# Fitting a nanobody to a DUF4920 domain-containing protein

How does a binder grip a surface where oily side chains, exposed backbone and charges of both signs lie close together? Covering the nonpolar parts is favorable, but each polar group that loses its water needs a new partner. That is the problem posed by this site on a DUF4920 domain-containing protein from Gammaproteobacteria, and the binder that faces it is a 121-residue nanobody.

The target sequence, possibly one domain of the full protein: MNPRILTGLLAAAFLTNAALADDAVIRLSEPVSTTETHEDFGTELPESDTLHSLGSAISKLDQLTGQSLLIETEIQQVCQKKGCFFIARDGDAVARVRFQDYGFFIPTDSAGKTVKLAGTLERVELTPEQSAHFAEDLGQDAEAGGMAEFEYQIMATSVRIPRA

The starting nanobody: QVQLQESGGGLVQAGGSLRLSCAASRSIPSIIAENWYRQPPGMQRELVATITGGGNTNYADSVKGRFTISRDRARNTVYLQMNSLKPEDTGVYYCNAFVAVNGPYDEEEYWGQGTQVTVSS

Backbone model:
């Protein structure tokens, strides 16, 4: 039995290499609040009387424009380079979530989690070039991306992400 | 095109200090984040410090309390002040700028060529 084989299996930083693999998680920002159940990024998540779903917020956009909202949504996809935006989804409702002043980022492994965020919701018109990026950010090579004329955006000040 | 150039590396005794500079060839209008990375001998490049476009900073645990990242927009320069240096801090230090283009829809990333930091025991 070759002890080098056992050393290669045990002493290889393989136990730490999960963090060093090609798919290593990037966390450029430290959470501002951490509990047993969640991490808050940006600011600590504010209290609000009303929690919107993404779809409900979009349906009421004319009434809600300019207001900071508390929204619950699923993260569909996170920017893998730095975590500097994410795509939120609630059924057919989709929005790009940006971070105010590029002040904070979220972990790149946050896709699939249901999160709460605080931010302002807007409808943004797209150029044809921007429509292609929109489809790409949705994970689609879809031809339909070149046809989108607008997207919904949220400028977020806080994102609460479950730890598990 | 933006070019980044690091300077300020060198040989220093443990416990000493160095200040690294990263000068950009021109102003960068839409900064998402500026970073310092390092590559220790025989290891992969690792993140050391971040300053966001909004000015908030974050540090790797191994350097917290010892290193400070800062930005001088007038000089197009980012700094890394490194205090209480340890032999483990030895490596090639790279500056990095992550930049938004076409509003929020595209990004570009720029890297410097690196500067060697060697901390002797």
């Amino acid at each position: 039995m070759n002890p080098r084989i056992l050393t290669g299996l045990l002493a290889a930083a393989f136990l730490t290499n999960a963090a060093l693999a090609d798919d290593a998680v990037i966390r450029l920002s430290e959470p501002v609040s951490t509990t047993e159940t969640h991490e808050d990024f940006g600011t600590e998540l504010p209290e609000s009387d009303t929690l919107h779903s993404l779809g409900s917020a979009i349906s009421k956009l004319d009434q809600l424009t300019g207001q900071s909202l508390l929204i619950e949504t699923e993260i569909q996809q996170v920017c893998q380079k730095k975590g500097c935006f994410f795509i939120a989804r609630d059924g057919d409702a989709v929005a790009r979530v940006r971070f105010q002043d590029y002040g904070f980022f979220i972990p790149t492994d946050s896709a699939g989690k249901t999160v709460k965020l605080a931010g302002t919701l807007e409808r943004v018109e797209l150029t044809p070039e921007q429509s292609a990026h929109f489809a790409e950010d949705l994970g689609q090579d879809a031809e339909a991306g070149g046809m989108a004329e607008f997207e919904y955006q949220i400028m977020a000040t806080s994102v609460r992400i479950p730890r598990a | 095109q933006v070019q980044l150039q690091e300077s300020g590396g060198g040989l220093v005794q443990a416990g000493g200090s160095l200040r690294l500079s990263c000068a950009a060839s021109r102003s960068i209008p839409s900064i998402i984040a500026e970073n310092w990375y390092r590559q220790p001998p025989g290891m992969q490049r690792e993140l050391v410090a971040t300053i966001t476009g909004g000015g908030n900073t974050n540090y790797a645990d191994s350097v917290k309390g010892r290193f400070t990242i800062s930005r001088d927009r007038a000089r197009n320069t980012v700094y890394l002040q490194m205090n209480s240096l340890k032999p483990e801090d030895t490596g090639v230090y790279y500056c990095n700028a992550f930049v938004a283009v076409n509003g929020p829809y595209d990004e570009e990333e720029y890297w410097g060529q690196g500067t060697q930091v060697t901390v002797s025991s």

All structures and binding effects described here come from computation, not from experiment. Residues are numbered sequentially along each chain, with no antibody numbering scheme. Each mutant is built on and compared with the baseline, meaning the best design so far. CDR1, CDR2 and CDR3 are the nanobody's three variable loops.

## T50M

True or false: T50M strengthens predicted binding to the target. True, binding improves in the model.

In the starting design, T50 of the binder's CDR2 only grazes target L28. Methionine rests against both L28 and F105 of the target. Its longer, flexible, nonpolar side chain probably helps by reaching a hydrophobic patch that threonine is too short to cover. T50M joins the baseline.

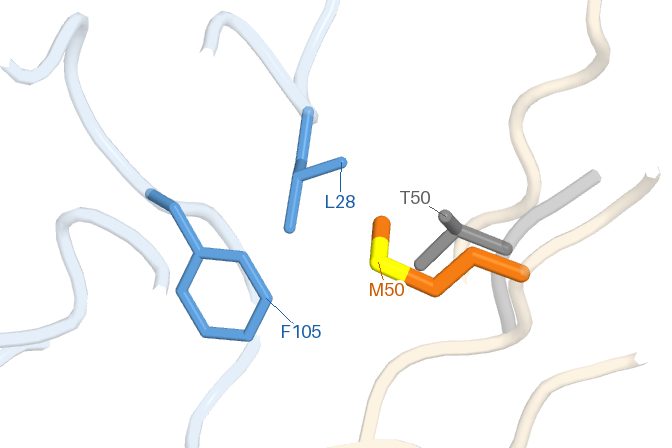
T50M beside target L28 and F105, with the old side chain in gray, the new one in orange and target residues in blue. Each close-up shows one of several predicted models, with close polar atoms joined by dashes; the text goes by what most predictions agree on, which may be fewer bonds.

## Y105R

Does Y105R bring about stronger binding than the baseline's? No, predicted binding weakens greatly.

The binder's Y105, in CDR3, lies against target R96, L126, Q130, H133 and E151. It hydrogen-bonds to E151 and Q153 and, through its backbone, to H133. Arginine keeps only R96 of these partners and forms salt bridges with target E136 and D137. Elsewhere, binder T52 loses target G103, and binder N102 loses its bond to target Q130. The new charge pairs apparently cannot replace a well-seated aromatic ring, and tyrosine stays.

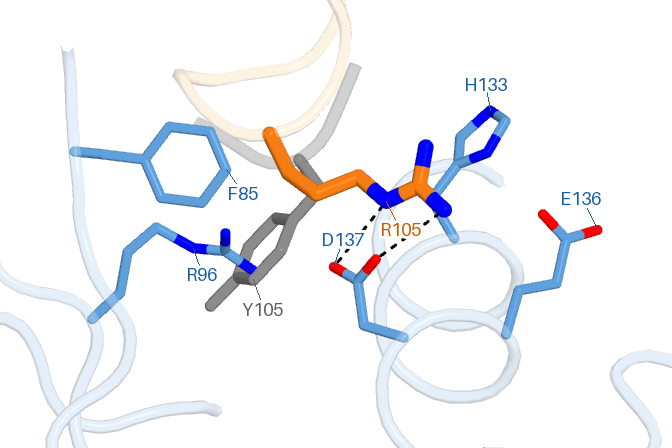
Y105R, with the old binder laid onto the new pose, near target F85, R96, H133, E136 and D137.

## N56S

Is it true that N56S would leave binding unaffected? Yes, predicted binding is essentially the same.

N56 in the binder's CDR2 hydrogen-bonds to the backbone of target G103. The shorter serine hardly reaches that residue, and binder T52 loses its own bond to G103 as well. These bonds seem to bring little net benefit, perhaps because water can take their place. The baseline keeps N56.

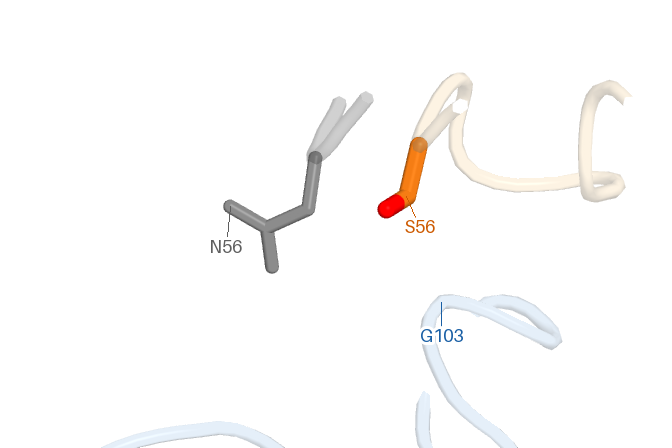
N56S next to target G103.

## G53L

True or false: G53L tightens the modelled complex. False; binding is predicted to get weaker.

The binder's G53, in CDR2, makes a backbone-to-backbone hydrogen bond with target Y102. Leucine trades this for side-chain contact with target D101 and Y102, while its binder neighbors G54 and T52 lose bonds to target Y102 and G103, respectively. Glycine probably allows a close approach of the two backbones that a bulky side chain disturbs. G53 is retained.

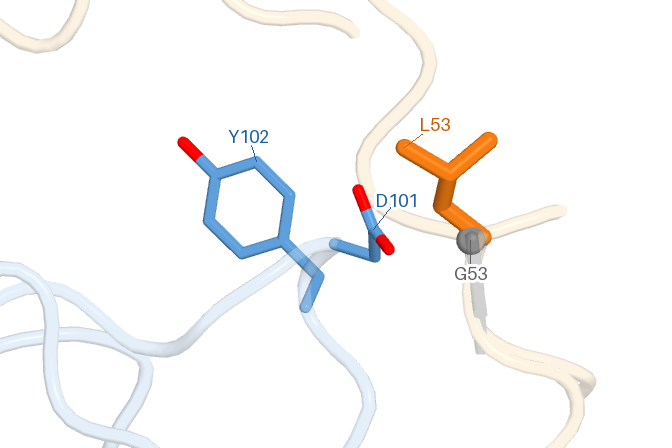
G53L with target D101 and Y102.

## G54D

Does G54D make the nanobody bind more strongly than the baseline? No, computed binding falls sharply.

G54 of the binder's CDR2 pairs its backbone with those of target D101 and Y102. Aspartate loses that pairing and sets a negative charge against the negative D101. Binder T52 also gives up its bonds to target Y102 and G103 and its contact with target F105. Charge repulsion and the loss of glycine's flexibility may both contribute. The substitution is dropped.

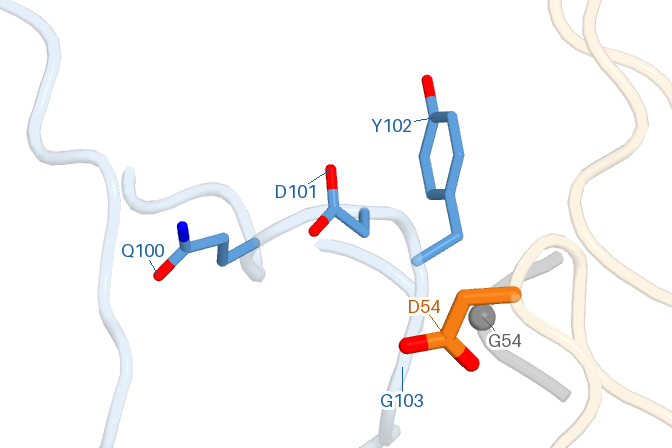
G54D alongside target Q100, D101, Y102 and G103.

## A33S

Is it true that A33S would make no difference to binding? No, binding is predicted to rise.

A33 in the binder's CDR1 touches target F105, and serine does the same, so the contacts do not explain the gain. A small hydroxyl-bearing side chain may suit a spot near both that ring and the charged target K82, but this is conjecture. The baseline becomes A33S+T50M.

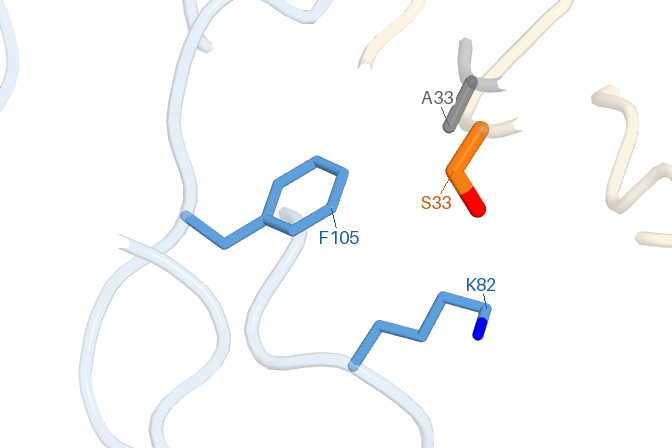
A33S near target K82 and F105.

## Y105K

True or false: Y105K strengthens binding to the target. False; modelled binding gets much weaker.

Where the binder's tyrosine spans target R96, L126, Q130, H133 and E151 and bonds to Q153, lysine merely brushes H133. The nanobody shifts on the target, and its S33 and T52 lose contact with target F105 and G103, respectively. A flexible, charged chain seems a poor stand-in for a broad ring, even with an acidic residue in the site. The baseline is unchanged.

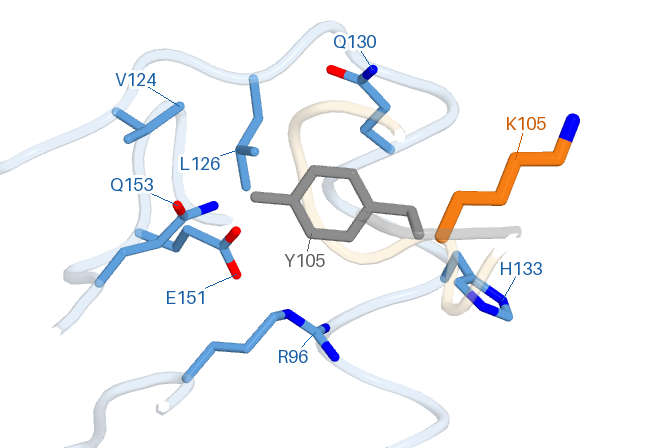
Y105K among target R96, V124, L126, Q130, H133, E151 and Q153.

## Y105T

Does Y105T give stronger binding than the baseline has? No, predicted binding weakens by a wide margin.

Threonine at this CDR3 position preserves the contact with target R96 and the backbone-mediated bond to target H133. It loses target L126, Q130, E151 and Q153, and binder G53 and A100 lose their interactions with target Y102. A hydroxyl alone appears insufficient without the ring that supplies surface and reach. Y105 remains.

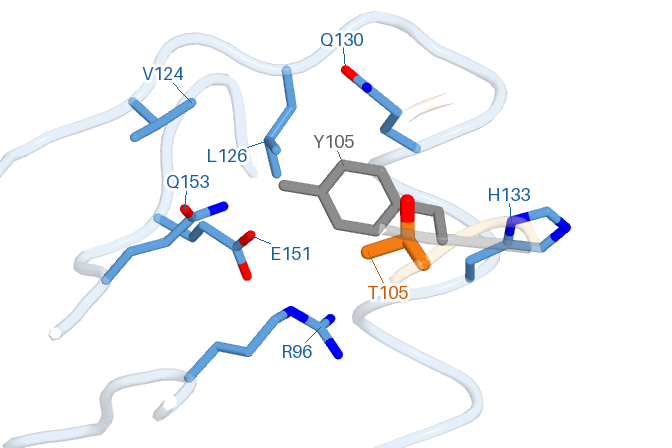
Y105T with target R96, V124, L126, Q130, H133, E151 and Q153.

## N102D

Is it true that N102D would leave binding as it is? No, binding is expected to drop.

The binder's N102, in CDR3, hydrogen-bonds to Q130 in a target helix, and aspartate keeps that bond. However, the binding pose moves, and binder D106 loses its hold on target H133. One possible cause is the added negative charge near target E129. Preserving a local bond does not guarantee preserving its surroundings, and the baseline keeps asparagine.

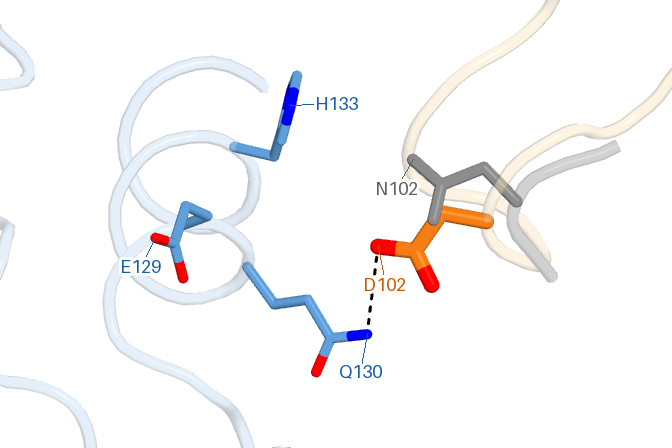
N102D beside target E129, Q130 and H133.

## N56H

True or false: N56H improves binding. False; computed binding gets weaker.

Histidine at this CDR2 position leans against target G103 but lacks asparagine's hydrogen bond to its backbone. Serine also lacks that bond and carries no evident penalty, so the missing bond is unlikely to be the whole reason. More plausibly, a ring fits poorly so close to the target loop. The substitution is not carried forward.

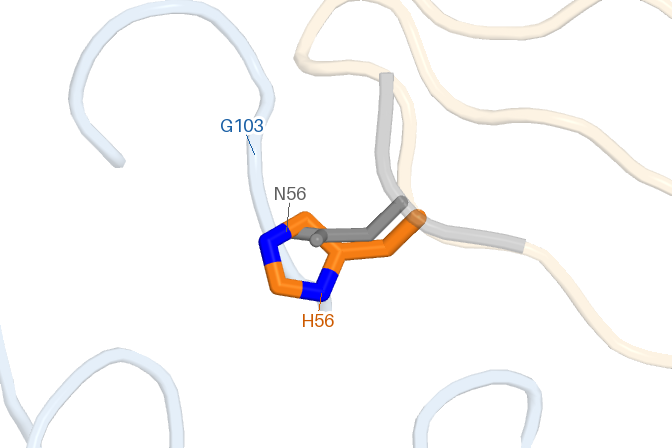
N56H next to target G103.

## N56F

Does N56F lead to stronger binding than the baseline's? No, binding weakens in the prediction.

Phenylalanine exchanges the bond to target G103 for contact with target S29, and binder G53 loses its backbone bond to target Y102. Together with the serine and histidine mutants, this suggests that binder position 56 accepts a small polar side chain more readily than a bulky ring. N56 stays.

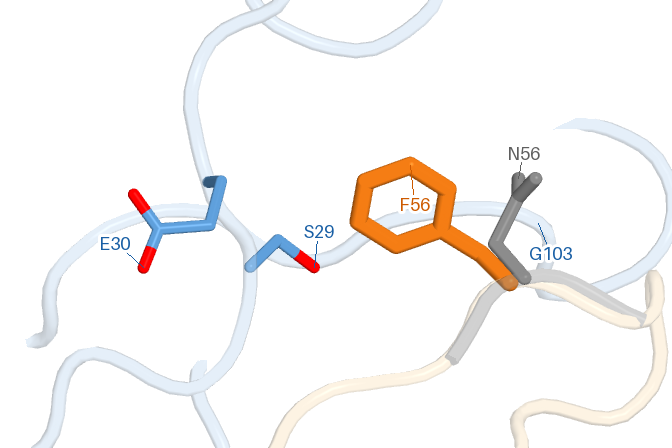
N56F with target S29, E30 and G103.

## Y105W

Is it true that Y105W would leave binding unaffected? No, predicted binding drops, though less steeply than with arginine, lysine or threonine.

Tryptophan retains much of tyrosine's role in CDR3, touching target L126, Q130, H133 and E151 and bonding to H133 and E151. It adds target V124 but loses the contact with R96 and the bond to Q153. The site therefore seems to reward an aromatic ring, and particularly tyrosine's shape and hydroxyl placement. The baseline keeps Y105.

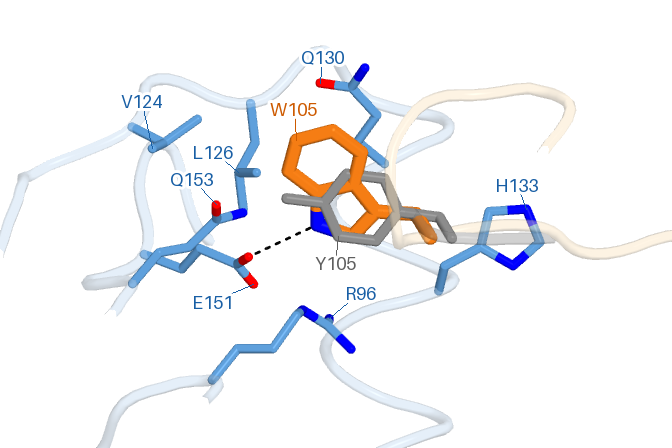
Y105W among target R96, V124, L126, Q130, H133, E151 and Q153.

## F98Y

True or false: F98Y strengthens binding to the target. False; modelled binding is essentially unchanged.

F98 in the binder's CDR3 lies against target K81 and K82, whose long hydrocarbon stems can offer a ring some nonpolar surface. Tyrosine makes the same contacts, and its hydroxyl gains no hydrogen bond to the target, which may be why it adds nothing. F98 is retained.

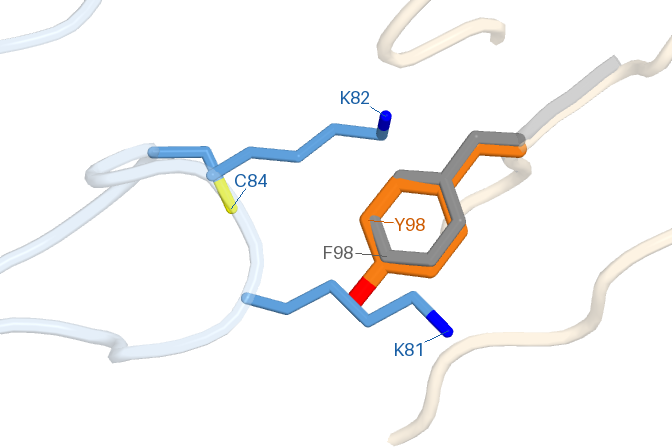
F98Y beside target K81, K82 and C84.

## E109D

Does E109D bring about stronger binding? No; predicted binding matches the baseline.

The binder's E109, in CDR3, forms a salt bridge with target K82 in the starting design, but has no consistent target partner in the current baseline. The shorter aspartate has none either. A salt bridge between binder K64 and target E30 disappears, as does the packing of binder D106 against target H133, with no evident cost. E109 stays.

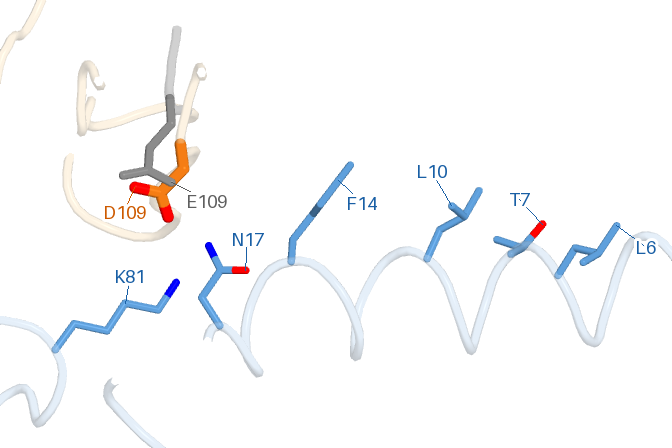
E109D with target L6, T7, L10, F14, N17 and K81.

## I32R

Is it true that I32R would have no effect on binding? No, binding is computed to decline.

I32 in the binder's CDR1 sits against a largely nonpolar cluster of target C84, Y102 and F105. Arginine reaches the same residues, but probably pays for bringing a charge among them. Binder T52 and D106 also lose hydrogen bonds to target Y102 and H133, respectively. Gains elsewhere, including a bond from binder Y37 to target K82, apparently fall short of compensating. Isoleucine is kept.

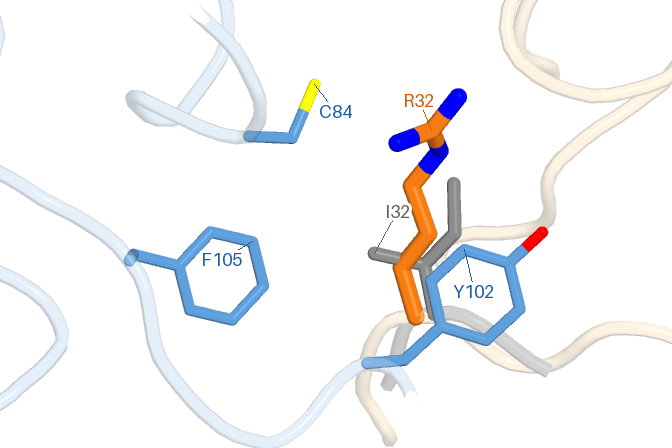
I32R against target C84, Y102 and F105.

## T52N

True or false: T52N strengthens binding to the target. True, predicted binding improves.

The binder's T52, in CDR2, hydrogen-bonds to the backbone of target Y102 and G103 and touches target G103 and F105. Asparagine has the same partners, while binder S33 loses target F105 and binder K64 loses target E30. The contacts alone thus do not account for the gain, although the amide may meet the target backbone with better geometry. The baseline becomes A33S+T50M+T52N.

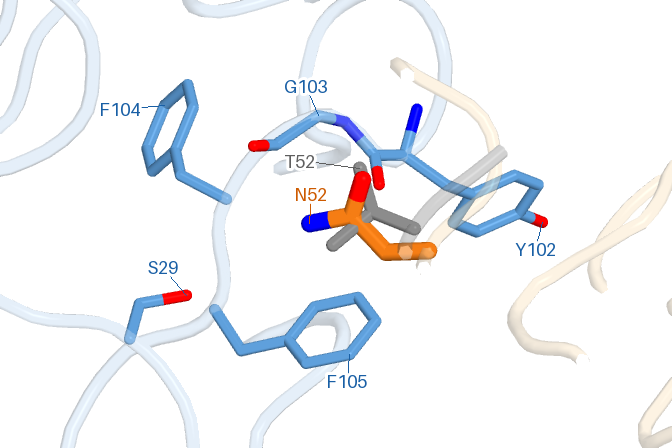
T52N with target S29, Y102, G103, F104 and F105.

## D106Y

Does D106Y produce stronger binding than the baseline's? No; the two are predicted to bind about equally.

D106 in the binder's CDR3 touches target H133 and hydrogen-bonds to it. Tyrosine gives up the bond but lies against both E129 and H133 on the target helix. The wider contact and the lost bond may roughly cancel. The baseline keeps D106.

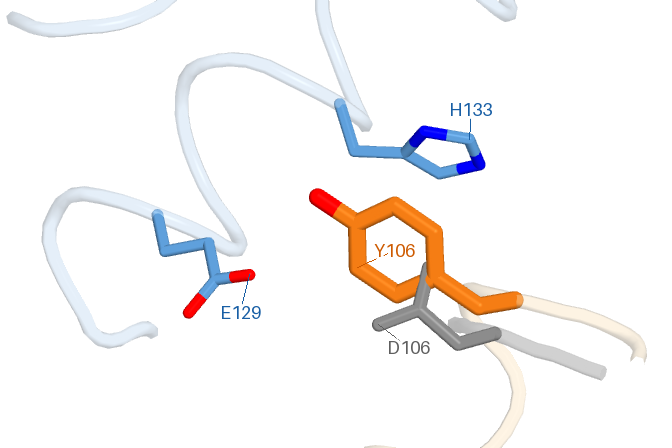
D106Y beside target E129 and H133.

## N35T

Is it true that N35T would leave binding unaffected? Yes, it is essentially unaffected in the model.

N35 in the binder's CDR1 makes only glancing contact with target K82, and so does threonine. Exchanging one small polar residue for another probably matters little where neither engages the target closely. N35 stays.

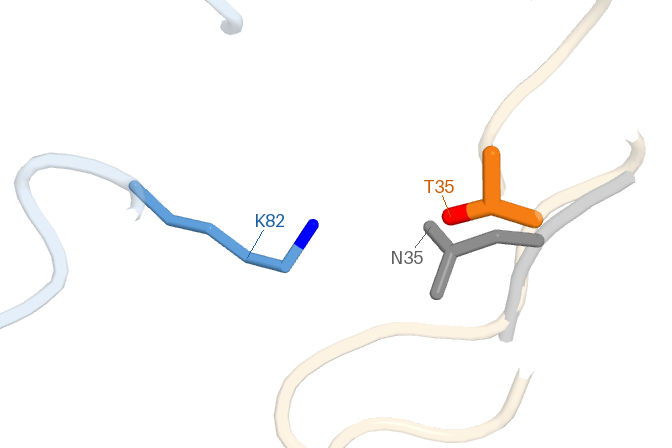
N35T near target K82.

## The resulting design

The best design overall is A33S+T50M+T52N. It is predicted to bind far better than the starting nanobody, and its interface is modelled with confidence.

Its sequence: QVQLQESGGGLVQAGGSLRLSCAASRSIPSIISENWYRQPPGMQRELVAMINGGGNTNYADSVKGRFTISRDRARNTVYLQMNSLKPEDTGVYYCNAFVAVNGPYDEEEYWGQGTQVTVSS

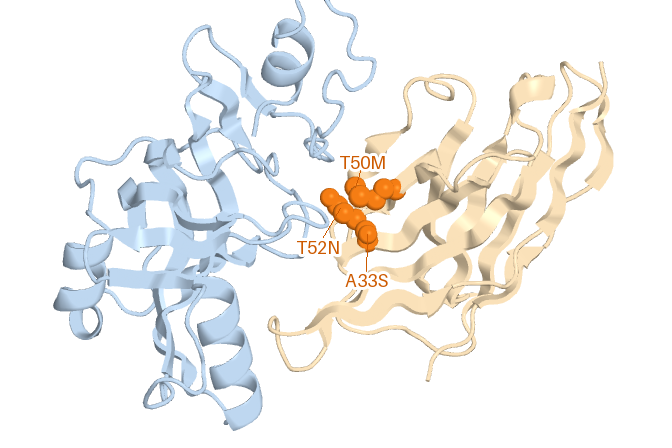
The whole final complex, with the target in pale blue, the binder in pale orange and the side chains of A33S+T50M+T52N as orange spheres.

## What this target wants from a binder

The predictions favor a CDR2 that fits closely along the backbone of the target loop from D101 to G103. Asparagine does better than threonine at binder position 52, and glycines at 53 and 54 supply backbone hydrogen bonds. Leucine at 53 and especially aspartate at 54 are best avoided. Binder position 56 accepts asparagine or serine, whereas both rings tried there weaken predicted binding.

Around target F105, the predictions favor nonpolar side chains with enough reach: methionine at binder position 50, which also covers target L28, and isoleucine over arginine at 32. Serine is preferred to alanine at binder position 33, for reasons the contacts leave open.

In CDR3, the predictions strongly favor tyrosine at binder position 105, where it lies among target R96, L126, Q130 and H133 and bonds to target E151 and Q153. Tryptophan is worse, and the positively charged or short replacements are far worse. Binder position 102 does better with a neutral amide than with an acid. Binder positions 35, 98, 106 and 109 each tolerate the one alternative tried, with no predicted gain.